Nanobody designs against bacterial large ribosomal subunit protein bL21

The target, bL21: MYAVVKTGGKQFRVSVGDVLFVEKLIAEVDSTVELTEILAVSNGETLTVGKPMVEGAKVLAKVVAQGKAKKVIVFKYKRKKDYRRKNGHRQPYTKILIEKIEA

The starting nanobody, numbered sequentially along its chain: EVQLLESGGGEVQPGGSLRLSCAASGFTVSEVYMSWYRQAPGKQREWVSEIEPDGKTEYAESVKGRFTISRDNAKNTLYLQMSSLRAEDTAVYYCAKLRLEGGVLSPDHWGQGTLVTVKP

The predicted pose of the binder on its target:
Amino acid sequence: MYAVVKTGGKQFRVSVGDVLFVEKLIAEVDSTVELTEILAVSNGETLTVGKPMVEGAKVLAKVVAQGKAKKVIVFKYKRKKDYRRKNGHRQPYTKILIEKIEA
Amino acid sequence: EVQLLESGGGEVQPGGSLRLSCAASGFTVSEVYMSWYRQAPGKQREWVSEIEPDGKTEYAESVKGRFTISRDNAKNTLYLQMSSLRAEDTAVYYCAKLRLEGGVLSPDHWGQGTLVTVKP
Repeated sequence: MYAVVKTGGKQFRVSVGDVLFVEKLIAEVDSTVELTEILAVSNGETLTVGKPMVEGAKVLAKVVAQGKAKKVIVFKYKRKKDYRRKNGHRQPYTKILIEKIEA
Repeated sequence: EVQLLESGGGEVQPGGSLRLSCAASGFTVSEVYMSWYRQAPGKQREWVSEIEPDGKTEYAESVKGRFTISRDNAKNTLYLQMSSLRAEDTAVYYCAKLRLEGGVLSPDHWGQGTLVTVKP
């Protein structure tokens, strides 16, 4: 069983047990969030495709962490330019664990 | 060929400690996301802990402060140090190699599991 969910302008094909790196969600670590923009759900026999969303479907996920994406430092002179700063400005993300797909 | 072999499980008294090991072959543990999961009798498999390639760790709230995930890159081995064990920690413990694709971490290989029993 899997679902295609939309969050933060991106689409993810997810199953229970997967961990997603999504656009930052305002939620406490260990809280449960609901993803309600569900584009498709498969139960293994049939695929239900939304028009544009599958009505009544949702995905329950637990917030594992809040973080920021890291960038690779690749040039010597760029490191000299800003040696006291951490690895720069990066996009906040939320790490979520898929616990249940309800359709 | 990817292989994962857990060991270190056994019987322990409440409050005791165990160290689980997961010997890996076919890949380098420090280059991928690795996780521990557990499955208690009659329950669904649940996530326990994860270590990222850069060494950042995450824990389920139920084990935070009691369990420590780590690795020994020279031995290509993942560990779970468990302390202050409780009856509810009784489960088969699995290590997993994770694959990151499109922002999704999914287990793609599992070990056989090692049983931890916390007895009164």

None of these binders has been made or assayed, and all structures and outcomes are computed predictions.

Design 1. Next to the starting nanobody, the p.Tyr33Phe/p.Ser106Val variant is predicted to bind far worse. The binder's Tyr33, in CDR1, rests against target Phe21, and its Ser106, in CDR3, hydrogen-bonds to target Asp18. Each replacement removes a hydroxyl, and the variant finds no reliable placement on the target. Valine cannot make the serine's bond, a plausible cause, though the two effects are not separated.

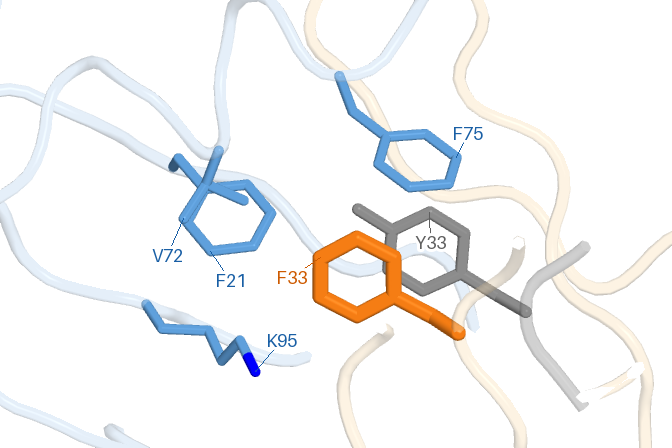
Close-up of p.Tyr33Phe, with the old side chain gray, the new one orange, and target Phe21, Val72, Phe75 and Lys95 blue. These views use one predicted model apiece and draw its polar contacts as dashes; only those that persist from model to model count as bonds in the text.

Design 2. The predicted affinity conferred by p.Glu52Asp/p.Gly102Asn exceeds that of the running best, still the starting nanobody. In CDR2, the shorter Asp52 gives up the salt bridge from Glu52 to target Lys95. In CDR3, Asn102 brushes target Gln11 and Phe12, where glycine only grazes Phe12. These contacts do not explain the gain. Both replacements are carried forward.

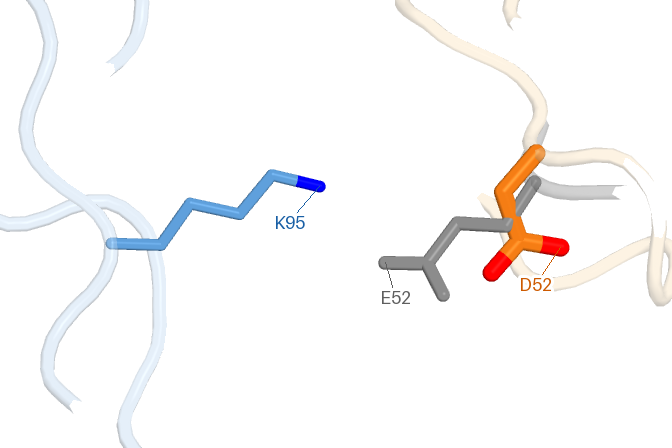
The p.Glu52Asp replacement with target Lys95.

Design 3. For p.Asn102Asp/p.Val104Thr, the prediction is a large reduction in binding. Val104 in CDR3 sits against target Phe12, Asp18 and Leu20. Threonine, similar in shape but polar, loses Phe12, while Asp102 loses a faint contact with target Gln11. A hydroxyl probably suits this largely hydrophobic patch poorly, although the added charge may also contribute.

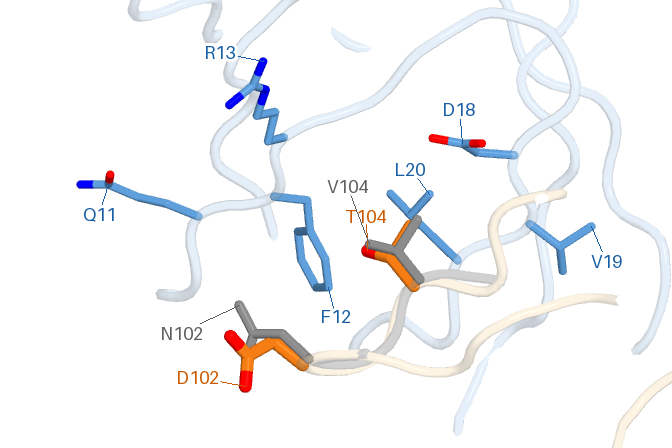
The p.Asn102Asp/p.Val104Thr replacements with target Gln11, Phe12, Asp18 and Leu20.

Design 4. The p.Glu101Tyr/p.Gly103Met variant is modelled to engage the target more strongly than the running best does. In CDR3, Met103 keeps the glycine's backbone hydrogen bond to target Phe21 and lays a flexible, nonpolar side chain against that residue. Binder position 101 has no lasting contact before or after. The new packing may help, but so may removing the glutamate. Both replacements are carried forward.

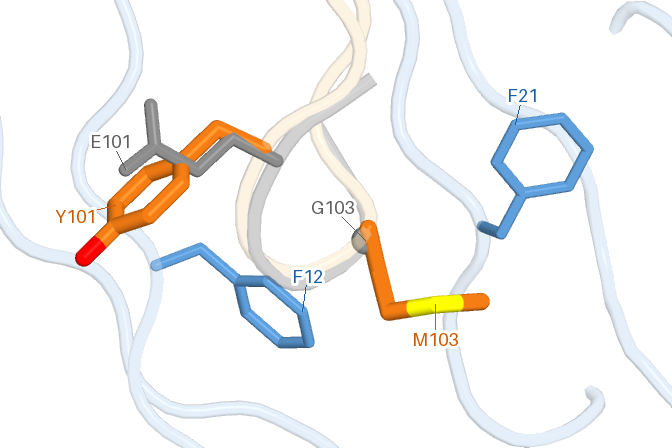
The p.Glu101Tyr/p.Gly103Met replacements with target Phe12 and Phe21.

Design 5. Computed affinity after p.Tyr33Ser/p.Met103Glu stands far below that of the running best. Both old side chains lean on target Phe21, and neither new one does. Glu103 keeps the backbone bond and gains a salt bridge to target Lys10, which apparently cannot make up for stripping nonpolar cover from the aromatic ring.

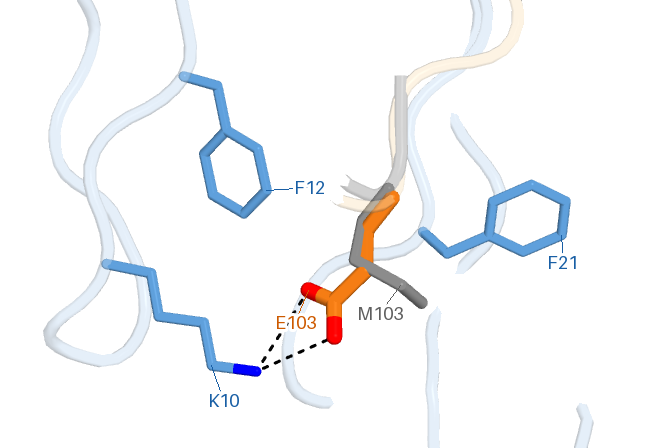
The p.Met103Glu replacement with target Lys10, Phe12 and Phe21.

Design 6. Under p.Ser106Arg, interaction with the target is expected to be strongly disfavoured relative to the running best. In place of the serine's hydrogen bond, arginine packs and forms a salt bridge with target Asp18, and it bonds to the backbone of target Arg13. Meanwhile, the binder's Val104 loses target Phe12. The long side chain seems to disturb neighbouring packing that is worth more than its new polar contacts.

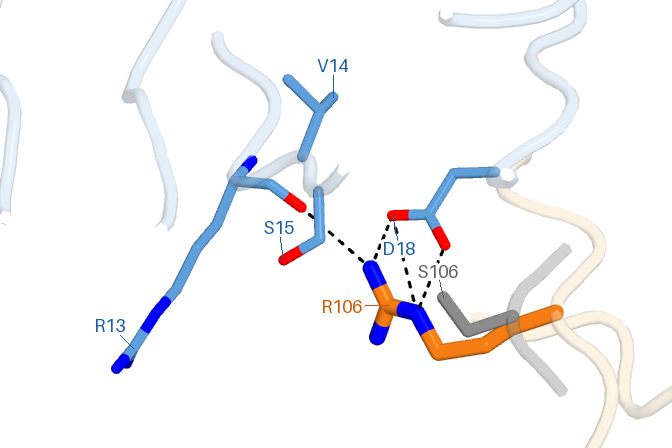
The p.Ser106Arg replacement with target Arg13, Val14, Ser15 and Asp18.

Design 7. Next to the running best, the p.Lys56Gln/p.Ser106Asp variant is predicted to bind far worse. Beforehand, Lys56 in CDR2 hydrogen-bonds to target Tyr93, and Ser106 to target Asp18. Afterwards, the complex is too uncertain for contacts to be read. Repulsion between the new aspartate and target Asp18 is a reasonable suspect, but losing the lysine could matter too.

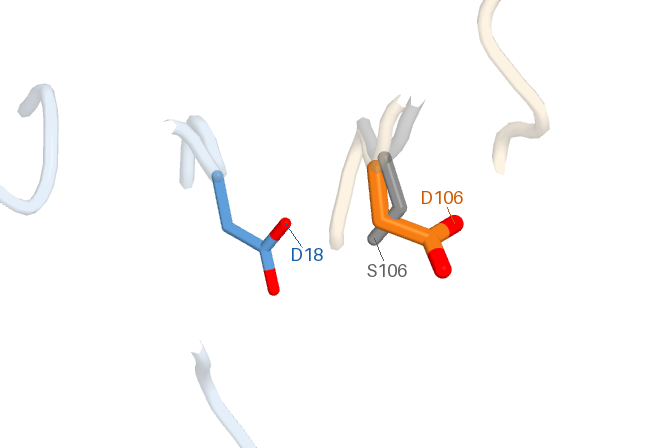
The p.Ser106Asp replacement with target Asp18.

Design 8. The modelled affinity conferred by p.Tyr33Ala/p.Leu100Tyr trails that of the running best. In CDR3, Tyr100 keeps the leucine's contact with target Phe21 and reaches target Ile73, while Met103 picks up target Phe12. Ala33, however, loses touch with Phe21. The added packing may fail to repay the loss of Tyr33, or tyrosine may itself fit position 100 less well.

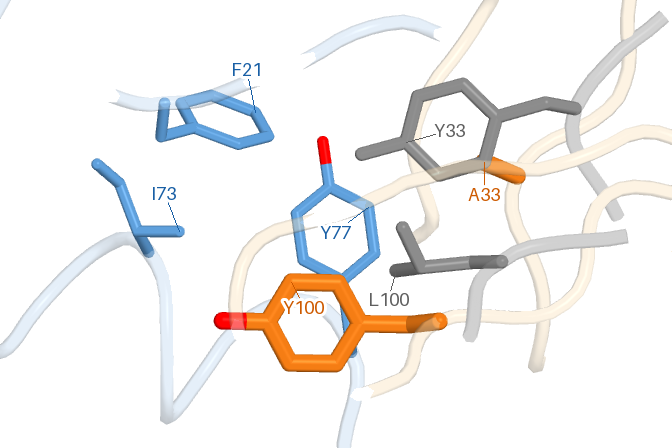
The p.Tyr33Ala/p.Leu100Tyr replacements with target Phe21, Ile73 and Tyr77.

Design 9. For p.Glu58Tyr, the prediction is enhanced binding. Glu58 in CDR2 lies against target Val64 alone, whereas tyrosine spreads across the target's strand residues Val64, Ala65 and Lys95. Elsewhere, binder Trp47 gains target Val19, and binder Asp52 and Glu61 form salt bridges with target Lys95 and Lys62, respectively. A broad ring probably suits this aliphatic surface better than a carboxylate does. The replacement is carried forward.

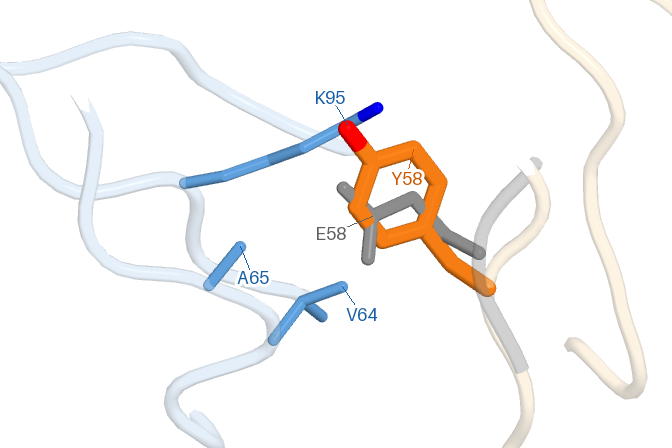
The p.Glu58Tyr replacement with target Val64, Ala65 and Lys95.

Design 10. The p.Tyr58Leu/p.Leu100Trp variant is computed to engage the target much less strongly than the running best does. It removes the ring covering target Val64, Ala65 and Lys95 and puts a bulky indole where leucine meets target Phe21. No dependable binding arrangement emerges, so lost coverage and crowding both remain possible causes.

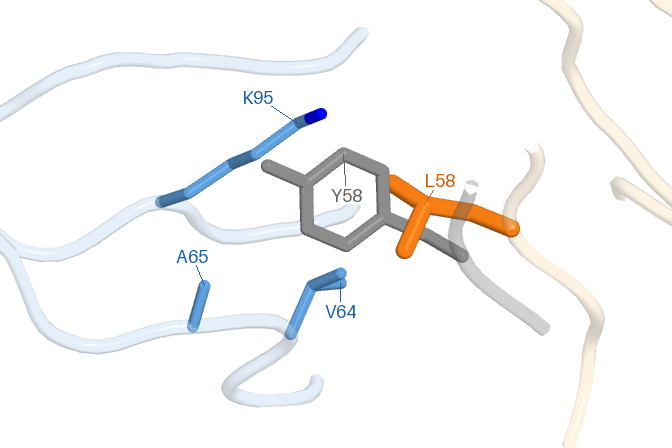
The p.Tyr58Leu replacement with target Val64, Ala65 and Lys95.

Design 11. Predicted affinity after p.Tyr33Pro stands far below that of the running best. Tyr33 by now only skims target Phe21. The new proline and binder Pro53 meet target Tyr77, while binder Trp47 loses target Val19 and binder Glu61 parts from target Asp30. Proline restricts the backbone and lacks an amide hydrogen, so it may alter how the whole binding face sits.

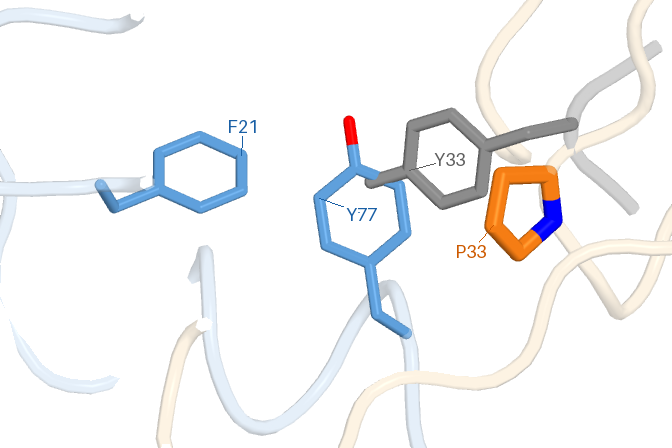
The p.Tyr33Pro replacement with target Phe21 and Tyr77.

Design 12. Under p.Glu50Asp/p.Leu105Val, interaction with the target is predicted to be heavily disfavoured. In CDR2, Asp50 loses the salt bridge to target Lys95. In CDR3, Val105 keeps the backbone bond and packing with target Val19 but no longer reaches Phe21. The binder shifts, making new contacts but breaking the bond from its framework Tyr37 to the backbone of target Gly17. Either shortened side chain could be responsible.

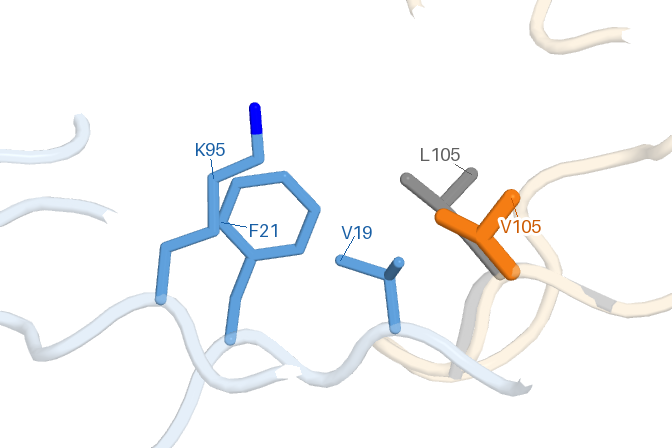
The p.Leu105Val replacement with target Val19, Phe21 and Lys95.

Design 13. Next to the running best, the p.Glu50Gln/p.Leu105Ile variant is expected to bind far worse. Neutral Gln50 forfeits the salt bridge to target Lys95, while Ile105 retains the leucine's contacts with target Val19 and Phe21. The binder moves, its Trp47 losing target Val19 and Val64 and its Tyr58 losing target Ala65. Isoleucine, like valine, branches next to the backbone and may fit awkwardly, though its effect is not isolated.

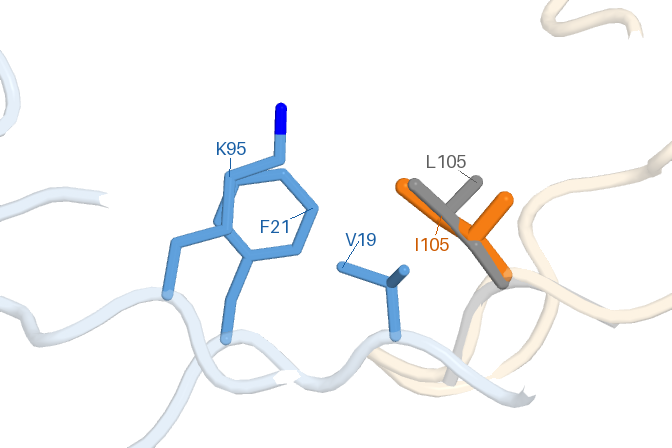
The p.Leu105Ile replacement with target Val19, Phe21 and Lys95.

Design 14. The computed affinity conferred by p.Glu31Asp/p.Met103Gly roughly equals that of the running best, which is retained. CDR1 position 31 has no stable contact either way. Gly103 loses side-chain packing against target Phe21 but preserves the backbone bond. Methionine therefore looks dispensable here, a reason not to credit it alone for design 4.

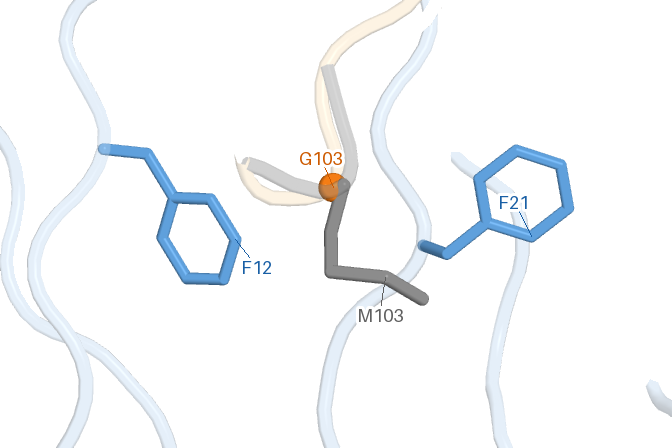
The p.Met103Gly replacement with target Phe12 and Phe21.

Design 15. For p.Leu105Phe, the prediction is reduced binding. Phenylalanine keeps the backbone bond to target Val19 and the packing against Val19 and Phe21, but the binder repositions. Its Tyr37 leaves target Gly17, and its Trp47 trades target Val19 for Val16. The larger ring appears to be accommodated at the expense of the framework's fit.

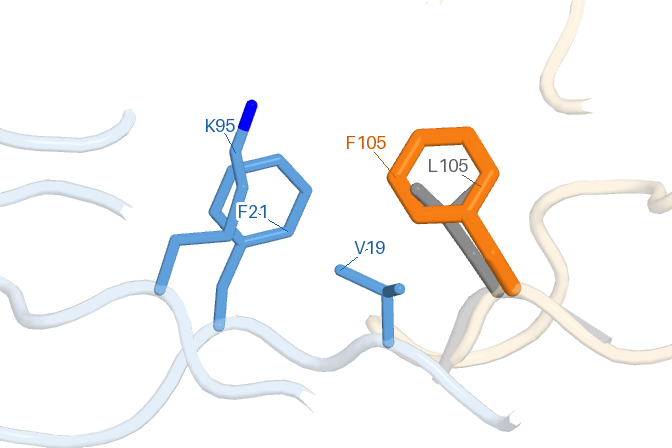
The p.Leu105Phe replacement with target Val19, Phe21 and Lys95.

Design 16. The p.Asp52Glu/p.Asn102Ser variant is modelled to engage the target about as strongly as the running best does. Either acid at binder position 52 pairs with target Lys95, and Ser102, like asparagine, only grazes target Phe12. Both positions seem to tolerate these modest changes, and neither replacement is kept.

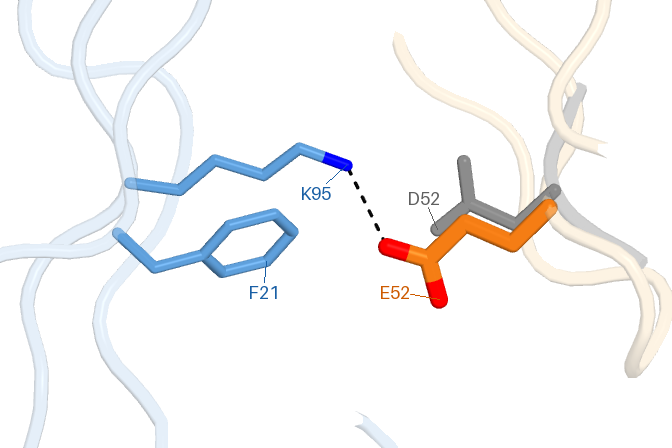
The p.Asp52Glu replacement with target Phe21 and Lys95.

Design 17. Predicted affinity after p.Glu50Leu/p.Asn102Asp stands about level with that of the running best, which stays unchanged. Leu50 swaps the salt bridge to target Lys95 for light contact with target Gly17, Val19 and Leu97, and Asp102 has no persistent partner. The binder shifts: its Tyr37 loses Gly17, but its Tyr33 bonds to Lys95 and its Gln44 to the backbones of target Met1 and Asn43, perhaps in compensation. Losing the Glu50 bridge thus need not be costly, which casts more suspicion on position 105 in designs 12 and 13. Tolerance of Asp102 similarly points toward Thr104 in design 3.

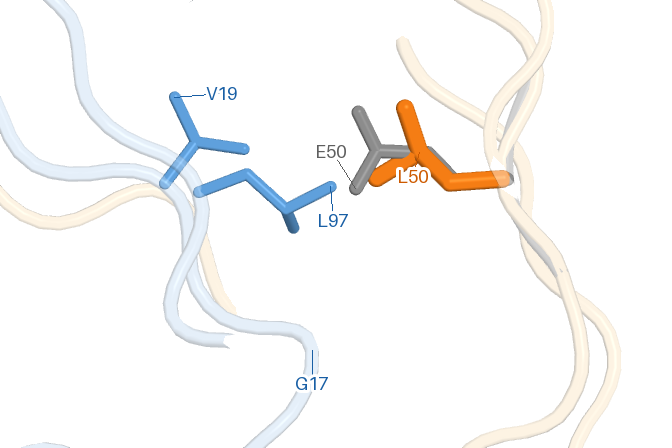
The p.Glu50Leu replacement with target Gly17, Val19 and Leu97, the old binder superimposed on the new pose.

Design 18. Under p.Leu100His, interaction with the target is expected to be disfavoured relative to the running best. Leucine sits against target Phe21, whereas histidine makes only glancing contact, and binder Glu61 loses its salt bridge to target Lys62. The more polar imidazole is probably a poorer partner for the phenyl ring here.

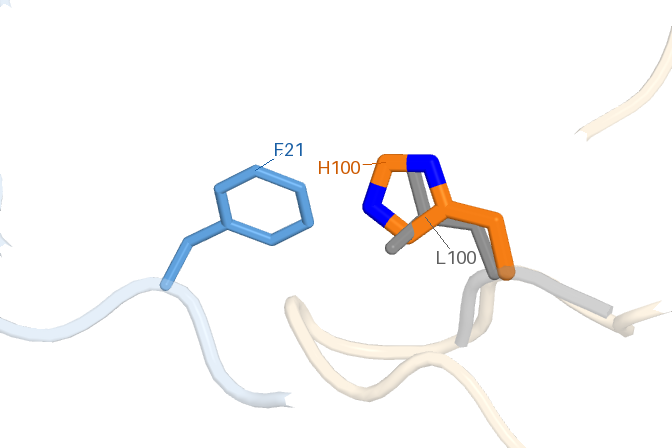
The p.Leu100His replacement with target Phe21.

The best overall is design 9, which carries p.Glu52Asp/p.Glu58Tyr/p.Glu101Tyr/p.Gly102Asn/p.Gly103Met. Its interface is modelled with confidence, and it is predicted to bind far better than the starting nanobody.

Its sequence: EVQLLESGGGEVQPGGSLRLSCAASGFTVSEVYMSWYRQAPGKQREWVSEIDPDGKTYYAESVKGRFTISRDNAKNTLYLQMSSLRAEDTAVYYCAKLRLYNMVLSPDHWGQGTLVTVKP

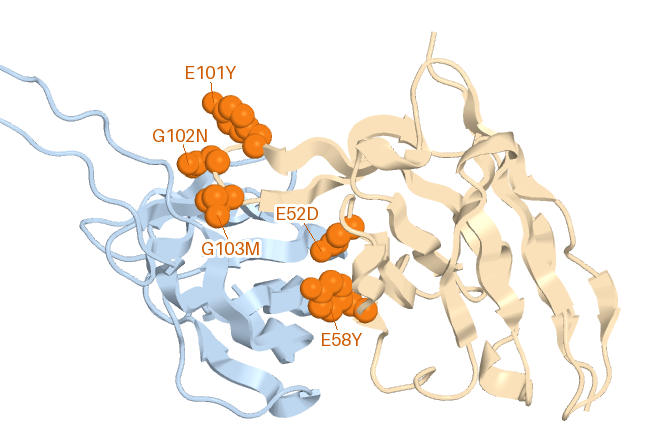
The whole final complex, with the target pale blue, the binder pale orange and the side chains that differ from the start as orange spheres.

The predictions favour a binder whose CDR3 runs along the target strand from Gly17 to Phe21, with backbone hydrogen bonds from binder positions 103 and 105. Around those bonds, they favour medium-sized aliphatic side chains: Leu100 against target Phe21, Val104 against target Phe12 and Leu20, and Leu105 against target Val19 and Phe21. A small, neutral hydrogen-bond donor, Ser106, suits target Asp18.

Outside CDR3, the clearest predicted gain comes from an aromatic Tyr58 over target Val64, Ala65 and Lys95. In the favoured arrangement, framework Trp47 covers target Val19, Val64 and Leu97, framework Tyr37 bonds to target Gly17, and framework Glu61 and Lys64 pair with target Lys62 and Asp30, although none of these binder residues is varied. Acids at binder positions 50 and 52 meet target Lys95, with either length accepted at 52. At 50, leucine is tolerated in one shifted complex, while the designs with aspartate or glutamine fare much worse. Binder positions 31, 102 and 103 allow some latitude.

The predictions argue against proline at binder position 33, histidine at 100, phenylalanine at 105 and arginine at 106, each unfavourable alone. Paired replacements suggest, less firmly, keeping tyrosine at 33 and avoiding large rings at 100, a polar residue at 104, beta-branching at 105, and valine or aspartate at 106. They favour preserving the nonpolar fit around target Phe12, Val19 and Phe21 over adding a salt bridge at its expense.